Editing a nanobody against a CheX-like domain

The starting design is a 122-residue nanobody that rests its CDR2 and CDR3 loops on a chemotaxis phosphatase CheX-like domain-containing protein from a Terriglobia bacterium. All structures and binding effects here are computed from modelled interfaces, not measured.

Target sequence: MTDDGIERVLAKSTGEVLEQMFFVRALNEPNPSPPATESQLVAEVSFEGQPSGRLGLRVNAAAARSIAADFLGEDECSLSEGQVGEVICELANIICGSVLSSVESETTFRLKSPRLLSMPEEFAAEGAVVHSVTLDRGVLGVAFSAEKPICPLAV

Starting nanobody: QVQLVETGGGLVQAGGSLRLSCAASGNTDGIASMGWYRQAPGKQRELVAAIFSTGLRRYADSVQGRFTISRDNAKNAVYLQMNSLTPEDTAVYFCNAEENEVRPGGGFPDYWGQGTQVTVSS

Here is the predicted structure of the unmutated complex.
């Protein structure tokens, strides 16, 4: 049940970061998915360690802009696309750090700088553990993968 | 091991300006973000401004529009330009740096400078 344990860590980390640091509430009930034609922002954080791996984060444009506005304390209409992307990258970085702080490892993990991906299908590597969060303005997904199985720290 | 040294503090009259500098030395390859915190007598340390590895900048509401954080990656230095100072900005200002390295159970390690006093007289 290694995948189930990591999915619980991913879910907990994602919810806590969104709520506590970004002031975004996850909804208990699914909203309708955003239109398939709505653009997506996808960020990636790679990490090196034992094992190495990555976290992908995908979010529709409307939700991304709302998140960025709340984080920066700005009106949505005043944000550049670059600012929105930078906030989404930082969100991915913080979630990745939170996940990695909750797993077993004999070594530290080094996170590479987060970056936006130009190809949204690269969100999740084959075999990634995926968690989705329903938001007021859309859906945020996170995908976690590692080169070897990784286990949660005991609670 | 990272050492942070703040400079630029001092006494200034209300409405004046100061520029704080913080230089990082030692094993700085792992530093991802840098920022400034302050602590007034009898109060808790609070964030003033941060700059992340992406270049994203975040400010406390109380300083928005008056303070500007900037970073010189080549020098591993961060700066805080403080304009329109008021006596309520009086505090010890601390430089902070966070690594991009995570220890299980420990989160991101960070480092603190010794602080520099800023005093704004009325």
């Amino acid at each position: 049940m290694t995948d189930d344990g990591i999915e619980r860590v991913l879910a907990k980390s994602t919810g806590e970061v969104l709520e506590q640091m970004f002031f975004v509430r996850a909804l208990n009930e699914p909203n309708p998915s955003p239109p398939a034609t709505e653009s997506q922002l996808v960020a990636e954080v790679s990490f090196e360690g034992q094992p190495s791996g990555r976290l992908g984060l995908r979010v529709n444009a409307a939700a991304a802009r709302s998140i960025a506005a709340d984080f920066l304390g700005e009106d949505e209409c005043s944000l550049s696309e670059g600012q929105v992307g930078e906030v989404i990258c930082e969100l991915a970085n913080i979630i990745c750090g939170s996940v990695l702080s909750s797993v077993e490892s004999e070594t530290t993990f080094r996170l590479k700088s987060p970056r936006l991906l130009s190809m949204p299908e690269e969100f999740a590597a084959e075999g990634a553990v995926v968690h989705s969060v329903t938001l007021d303005r859309g859906v945020l997904g996170v995908a976690f993968s590692a080169e070897k199985p990784i286990c949660p720290l005991a609670v | 091991q990272v050492q942070l040294v703040e400079t630029g503090g001092g006494l200034v009259q209300a409405g004046g300006s100061l520029r704080l500098s913080c230089a990082a030395s030692g094993n700085t390859d792992g530093i991802a973000s840098m920022g400034w915190y302050r602590q007034a007598p009898g109060k808790q340390r609070e964030l003033v401004a941060a700059i992340f590895s992406t270049g994203l900048r975040r400010y406390a509401d109380s300083v928005q529009g008056r303070f500007t954080i900037s970073r010189d990656n080549a020098k591993n230095a961060v700066y805080l330009q403080m304009n329109s100072l008021t006596p309520e900005d009086t505090a010890v200002y601390f430089c902070n740096a966070e690594e991009n390295e995570v220890r299980p159970g420990g989160g991101f390690p960070d480092y603190w400078g010794q602080g520099t006093q800023v005093t704004v007289s009325s």

Numbering is sequential along each chain, not by an antibody scheme. In CDR2, binder F52, L56 and R58 cover a helical patch formed by target F71, L72, E86, V87 and E90, while binder T54 meets target P114. In CDR3, binder N100 and V102 pair their backbones with target L111 and F109. Binder E101 forms a salt bridge with target R110, and binder F108 lies against target G97 and L111. Each mutant is compared with the parent sequence, the best design up to that point.

Q: Does the T54D mutant gain or lose affinity for the target?

A: It is predicted to lose a great deal. In the parent sequence, this CDR2 threonine leans on target P114; with aspartate, the nanobody cannot be placed reliably. The new negative charge may be repelled by nearby target E86 and E90. T54 stays.

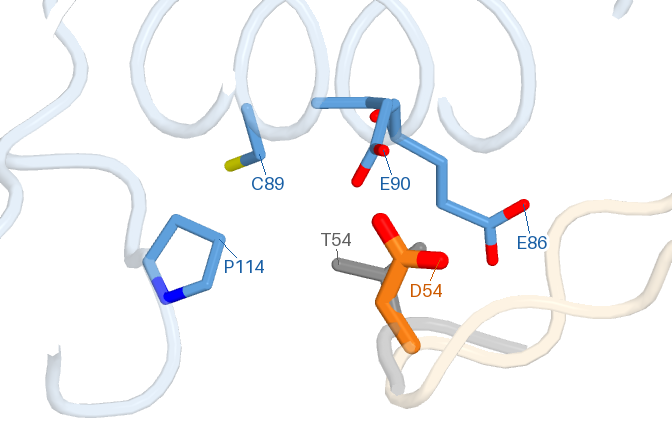
T54D is shown with the old side chain in gray, the new one in orange, and target E86, C89, E90 and P114 in blue. Only one of the repeated predictions is pictured each time, with dashes for its possible hydrogen bonds; the description keeps to bonds found in a majority of the models.

Q: If the G30N mutant were built, would it beat the parent sequence at binding the target?

A: Most likely, yes; predicted binding improves. The CDR1 glycine only grazes target R110, whereas asparagine hydrogen-bonds to it. A polar side chain seems to add a useful attachment where there was almost none. G30N is carried forward.

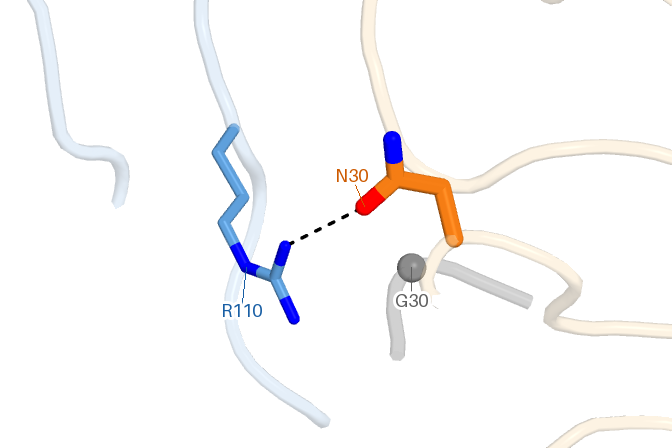
G30N is shown beside target R110.

Q: Would F108W make the binder better?

A: Probably not; it looks worse in the prediction. The CDR3 tryptophan keeps phenylalanine's contacts with target G97 and L111 and also reaches target N93, while binder P104 gains a contact with target F109. The larger ring may fit less comfortably against the helix, though the contacts alone do not explain the loss. F108 stays.

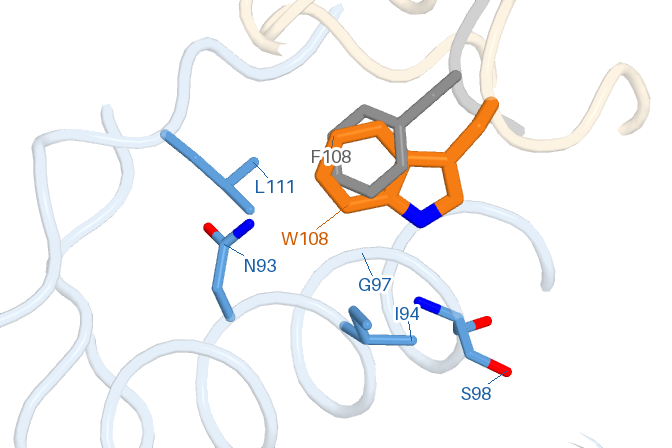
F108W is shown with target N93, I94, G97, S98 and L111.

Q: Should I prioritize N100Q when choosing which binders to make?

A: There is no particular reason to; predicted binding is about the same. Both CDR3 residues pair their backbone with target L111. Glutamine also rests against that leucine and hydrogen-bonds to target N93, but these gains may be offset by the cost of ordering a longer side chain. N100 stays.

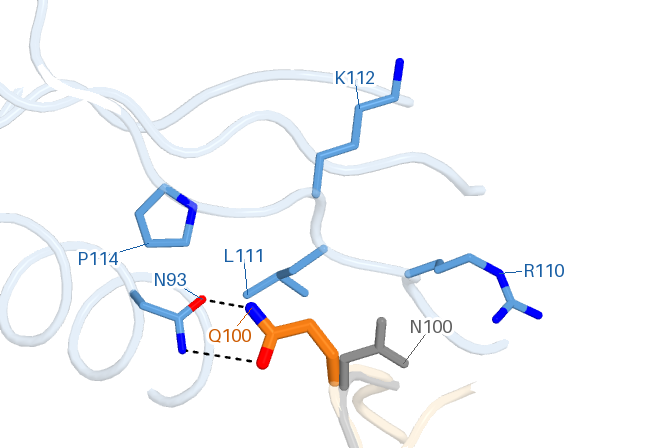
N100Q is shown with target N93, R110, L111, K112 and P114.

Q: Does the L56H mutant gain or lose affinity?

A: Its predicted affinity drops sharply. The CDR2 leucine nestles among target F71, L72, E86 and V87, and histidine leaves no dependable model of the complex. A polar ring probably suits this largely hydrophobic patch poorly. L56 stays.

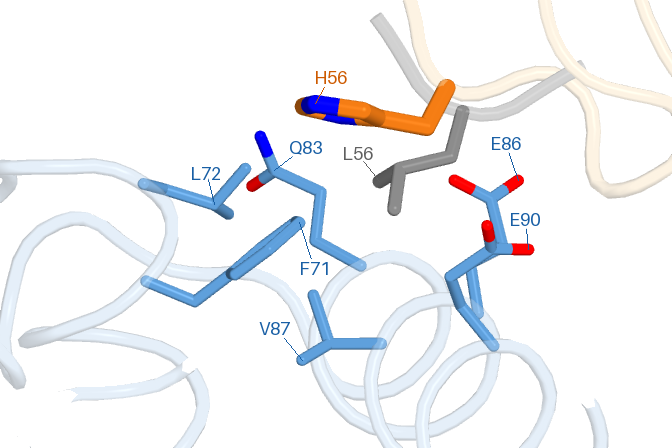
L56H is shown with target F71, L72, Q83, E86, V87 and E90.

Q: Assuming the E101I mutant were built, would it bind better than the parent sequence?

A: Most likely, yes; the prediction improves. Although this CDR3 glutamate forms a salt bridge in the starting model, in the current parent sequence it only brushes target T108, F109 and R110. Isoleucine settles against T108 and R110, suggesting that covering their nonpolar portions is worth more than a loosely held opposite charge. E101I joins G30N.

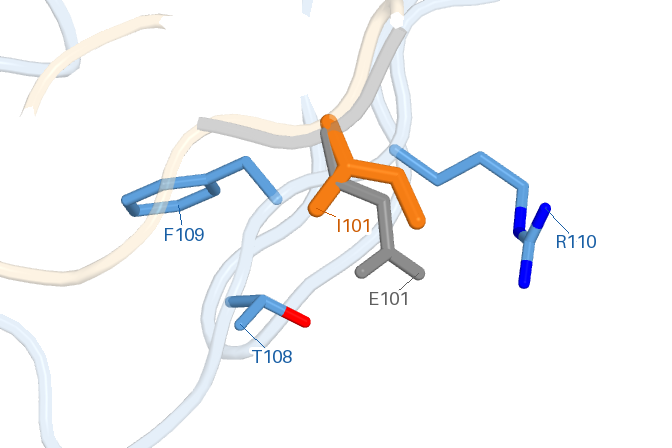
E101I is shown with target T108, F109 and R110.

Q: Would R58G improve the binder?

A: Probably not; it is predicted to be far worse. The CDR2 arginine lies against target F71 and hydrogen-bonds to its backbone. With glycine, no convincing bound arrangement emerges, plausibly because the side chain is gone and the backbone is more flexible. R58 stays.

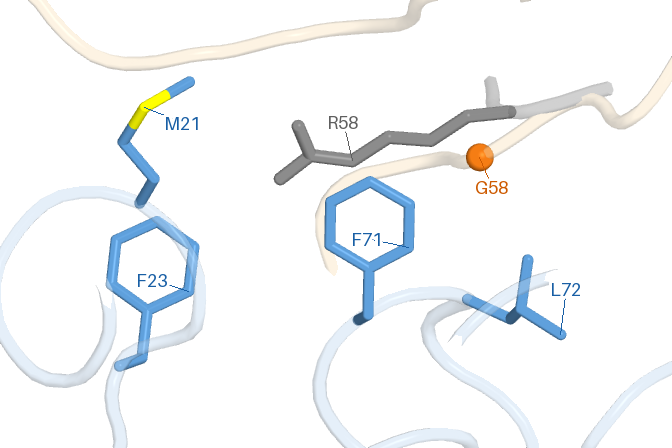
R58G is shown with target M21, F23, F71 and L72.

Q: Should V102H be a priority to make?

A: No, deprioritize it; computed binding falls steeply. The CDR3 valine fits against target G97, L100 and S101 while its backbone pairs with target F109. The histidine mutant has no trustworthy placement. A larger, more polar side chain may crowd this spot and disturb the backbone pairing as well. V102 stays.

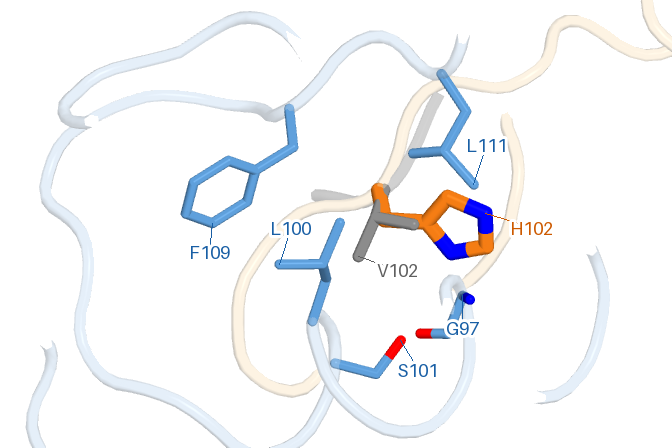
V102H is shown with target G97, L100, S101, F109 and L111.

Q: With E101I now in the parent sequence, does L56H gain or lose affinity?

A: It again loses heavily in the prediction. Leucine here touches target L72, E86 and V87, and histidine once more leaves the binding geometry uncertain. The improvement in CDR3 apparently cannot make up for a polar ring at this CDR2 position. L56 stays.

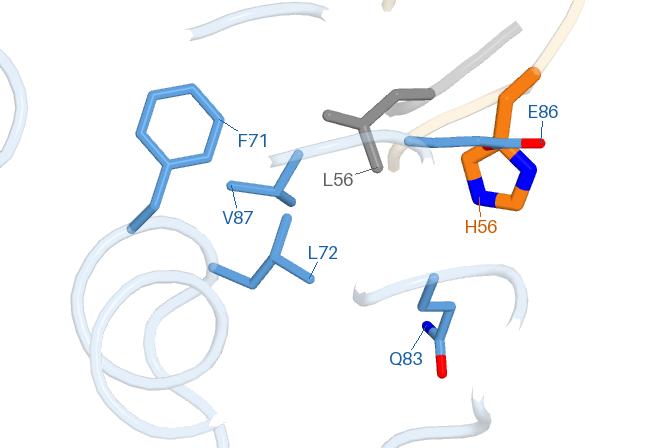
L56H is shown with target F71, L72, Q83, E86 and V87.

Q: If the I101L mutant were built, would it outperform the parent sequence?

A: Probably not; they are predicted to be about even. Leucine covers target T108 and R110 just as isoleucine does, and a new contact between binder P104 and target L153 brings no evident benefit. This CDR3 position seems to accept either branching pattern in a hydrophobic side chain of this size. I101 stays.

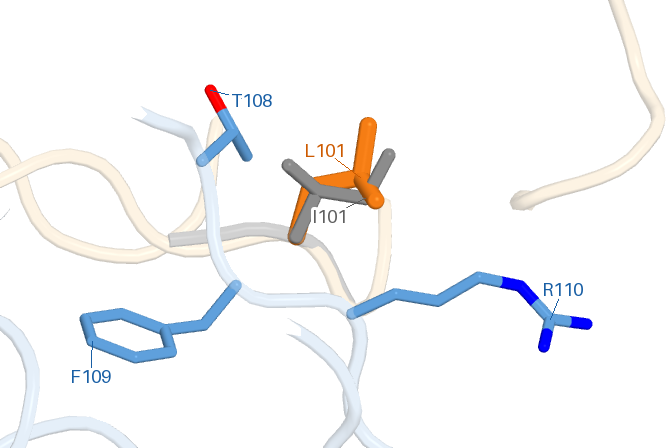
I101L is shown with target T108, F109 and R110.

Q: Would F108W make the binder better now that it carries I101?

A: Probably not; the prediction is worse here too. Both rings lie on target G97 and L111, and binder P104 again picks up target F109. The contacts show no clear defect, but the same result in two backgrounds suggests that this surface suits the smaller ring. F108 stays.

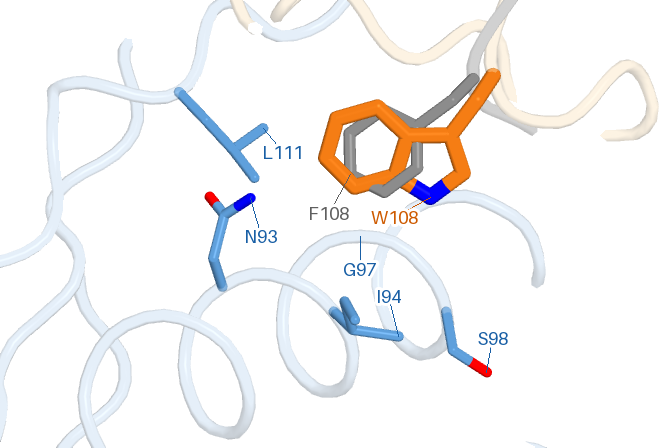
F108W is shown near target N93, I94, G97, S98 and L111.

Q: Should I prioritize N100S?

A: No, move it down the list; predicted binding falls. Serine preserves the hydrogen bonds from this CDR3 position to the backbone of target L111, but loses asparagine's close fit against that residue. Since glutamine is tolerated, the likely problem is that serine is too short. N100 stays.

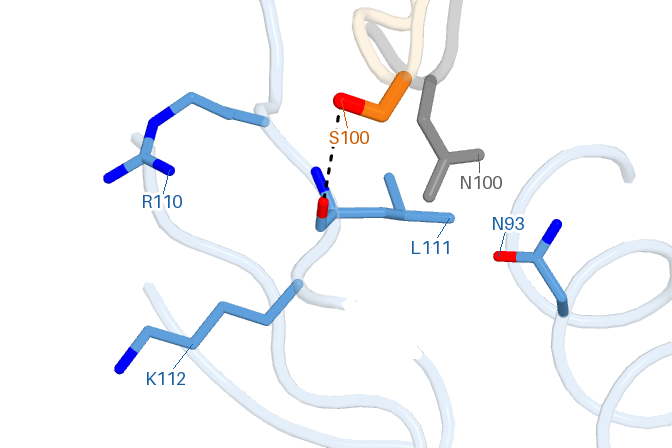
N100S is shown with target N93, R110, L111 and K112.

Q: Does the R58K mutant gain or lose affinity for the target?

A: It is predicted to gain affinity. Lysine remains against target F71, although in this model it lacks arginine's hydrogen bond to that residue's backbone, so the contacts do not account for the gain. Taken with the glycine result, this suggests that the CDR2 site favors a long, positively charged side chain, with the slimmer lysine perhaps fitting more easily. R58K is carried forward.

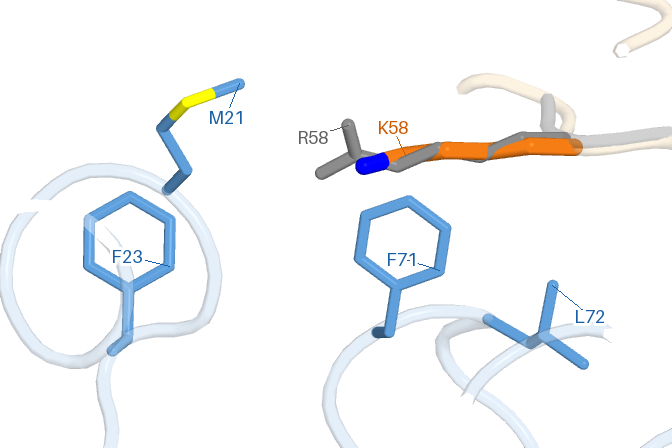
R58K is shown with target M21, F23, F71 and L72.

Q: Assuming the T54P mutant were built, would it beat the parent sequence?

A: Probably not; it is expected to fall short. The CDR2 threonine touches target E86 and P114, whereas proline makes no lasting contact. Binder S53 gains a hydrogen bond to target E86 and binder L56 reaches target E90. Proline may reshape the loop, with these new contacts failing to repay the lost ones. T54 stays.

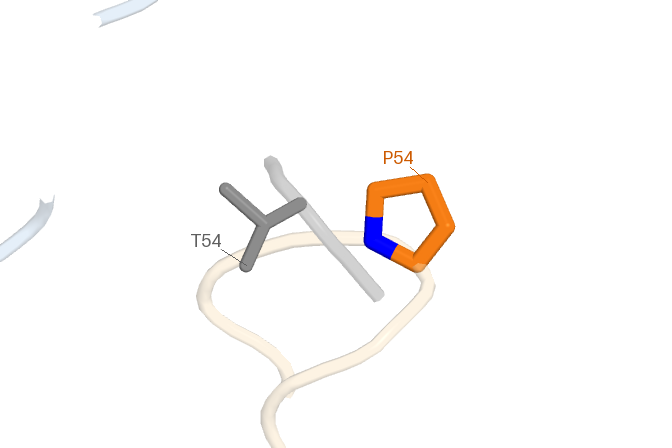
T54P is shown with the old binder laid onto the new pose and no target residue close enough to draw.

Q: Would L56P make the binder better?

A: Probably not; the modelled mutant looks worse. Proline keeps target E86 and V87 but loses L72, and binder framework residue Q64 loses its hydrogen bond to target E74. Binder T54 gains hydrogen bonds to target E90 and the backbone of E86, plus a contact with C89. Considering histidine too, this CDR2 position seems to need both leucine's reach and its nonpolar character. L56 stays.

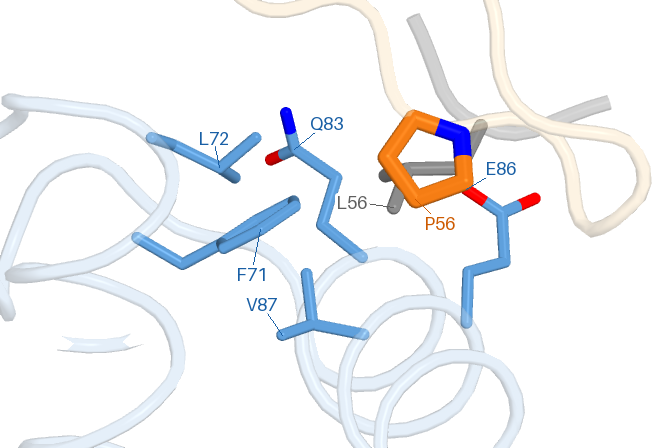
L56P is shown with target F71, L72, Q83, E86 and V87.

Q: Should I prioritize T28I when choosing which binders to make?

A: Yes, prioritize it; predicted binding rises. Neither residue at this CDR1 position touches the target consistently, but contacts shift elsewhere. Binder D29 gains a salt bridge with target R110, binder N30 a hydrogen bond to the backbone of target L111, and binder N100 one to target N93. Meanwhile, binder V102 and R103 lose contact with target L111 and T108, respectively, and binder G105 loses its backbone bond to target S101. The benefit is probably indirect, perhaps from a repositioned CDR1. T28I is carried forward.

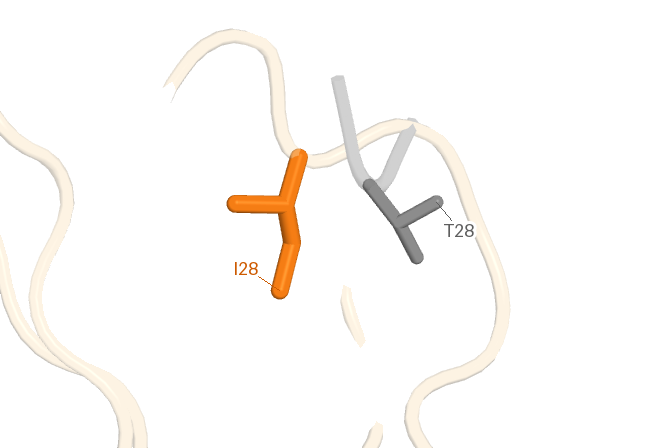
T28I is shown with no target residue near enough to draw.

The best design combines T28I, G30N, R58K and E101I. It is predicted to bind far better than the starting nanobody, and its interface is modelled with confidence.

Final nanobody: QVQLVETGGGLVQAGGSLRLSCAASGNIDNIASMGWYRQAPGKQRELVAAIFSTGLRKYADSVQGRFTISRDNAKNAVYLQMNSLTPEDTAVYFCNAEENIVRPGGGFPDYWGQGTQVTVSS

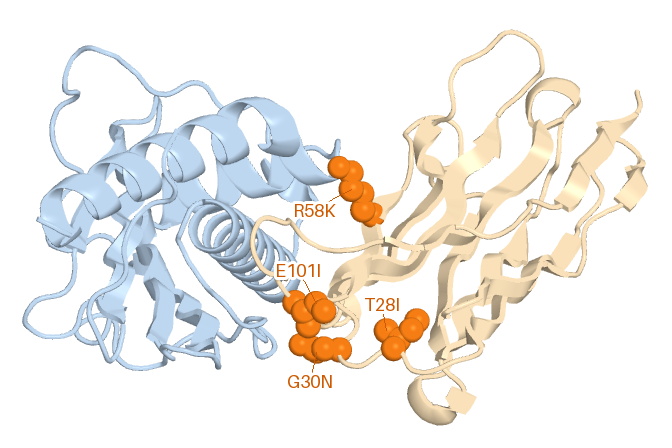
The whole final complex is shown with the target in pale blue, the binder in pale orange, and the side chains that differ from the start as orange spheres.

On the target's helical patch, the predictions favor close, largely nonpolar coverage by CDR2. Binder F52, which is never varied, covers target F71 and E90. Leucine suits binder position 56, against target L72, E86 and V87, and threonine suits position 54, by target E86 and P114. Lysine is preferred at binder position 58, where in the final model it touches target F71 and L72 and hydrogen-bonds to the F71 backbone.

Along target F109 to L111, the predictions favor backbone pairing with CDR3, supported by side chains of suitable size. In the binder, that means asparagine or glutamine at 100, isoleucine or leucine at 101, compact valine at 102 and phenylalanine at 108. CDR1 adds polar contacts from D29 to target R110 and from N30 to the backbone of target L111, apparently helped by isoleucine at 28.

The predictions weigh most heavily against aspartate at binder position 54, histidine at 56 or 102, and glycine at 58. They also disfavor proline at 54 or 56, serine at 100 and tryptophan at 108, even where such an edit brings new contacts.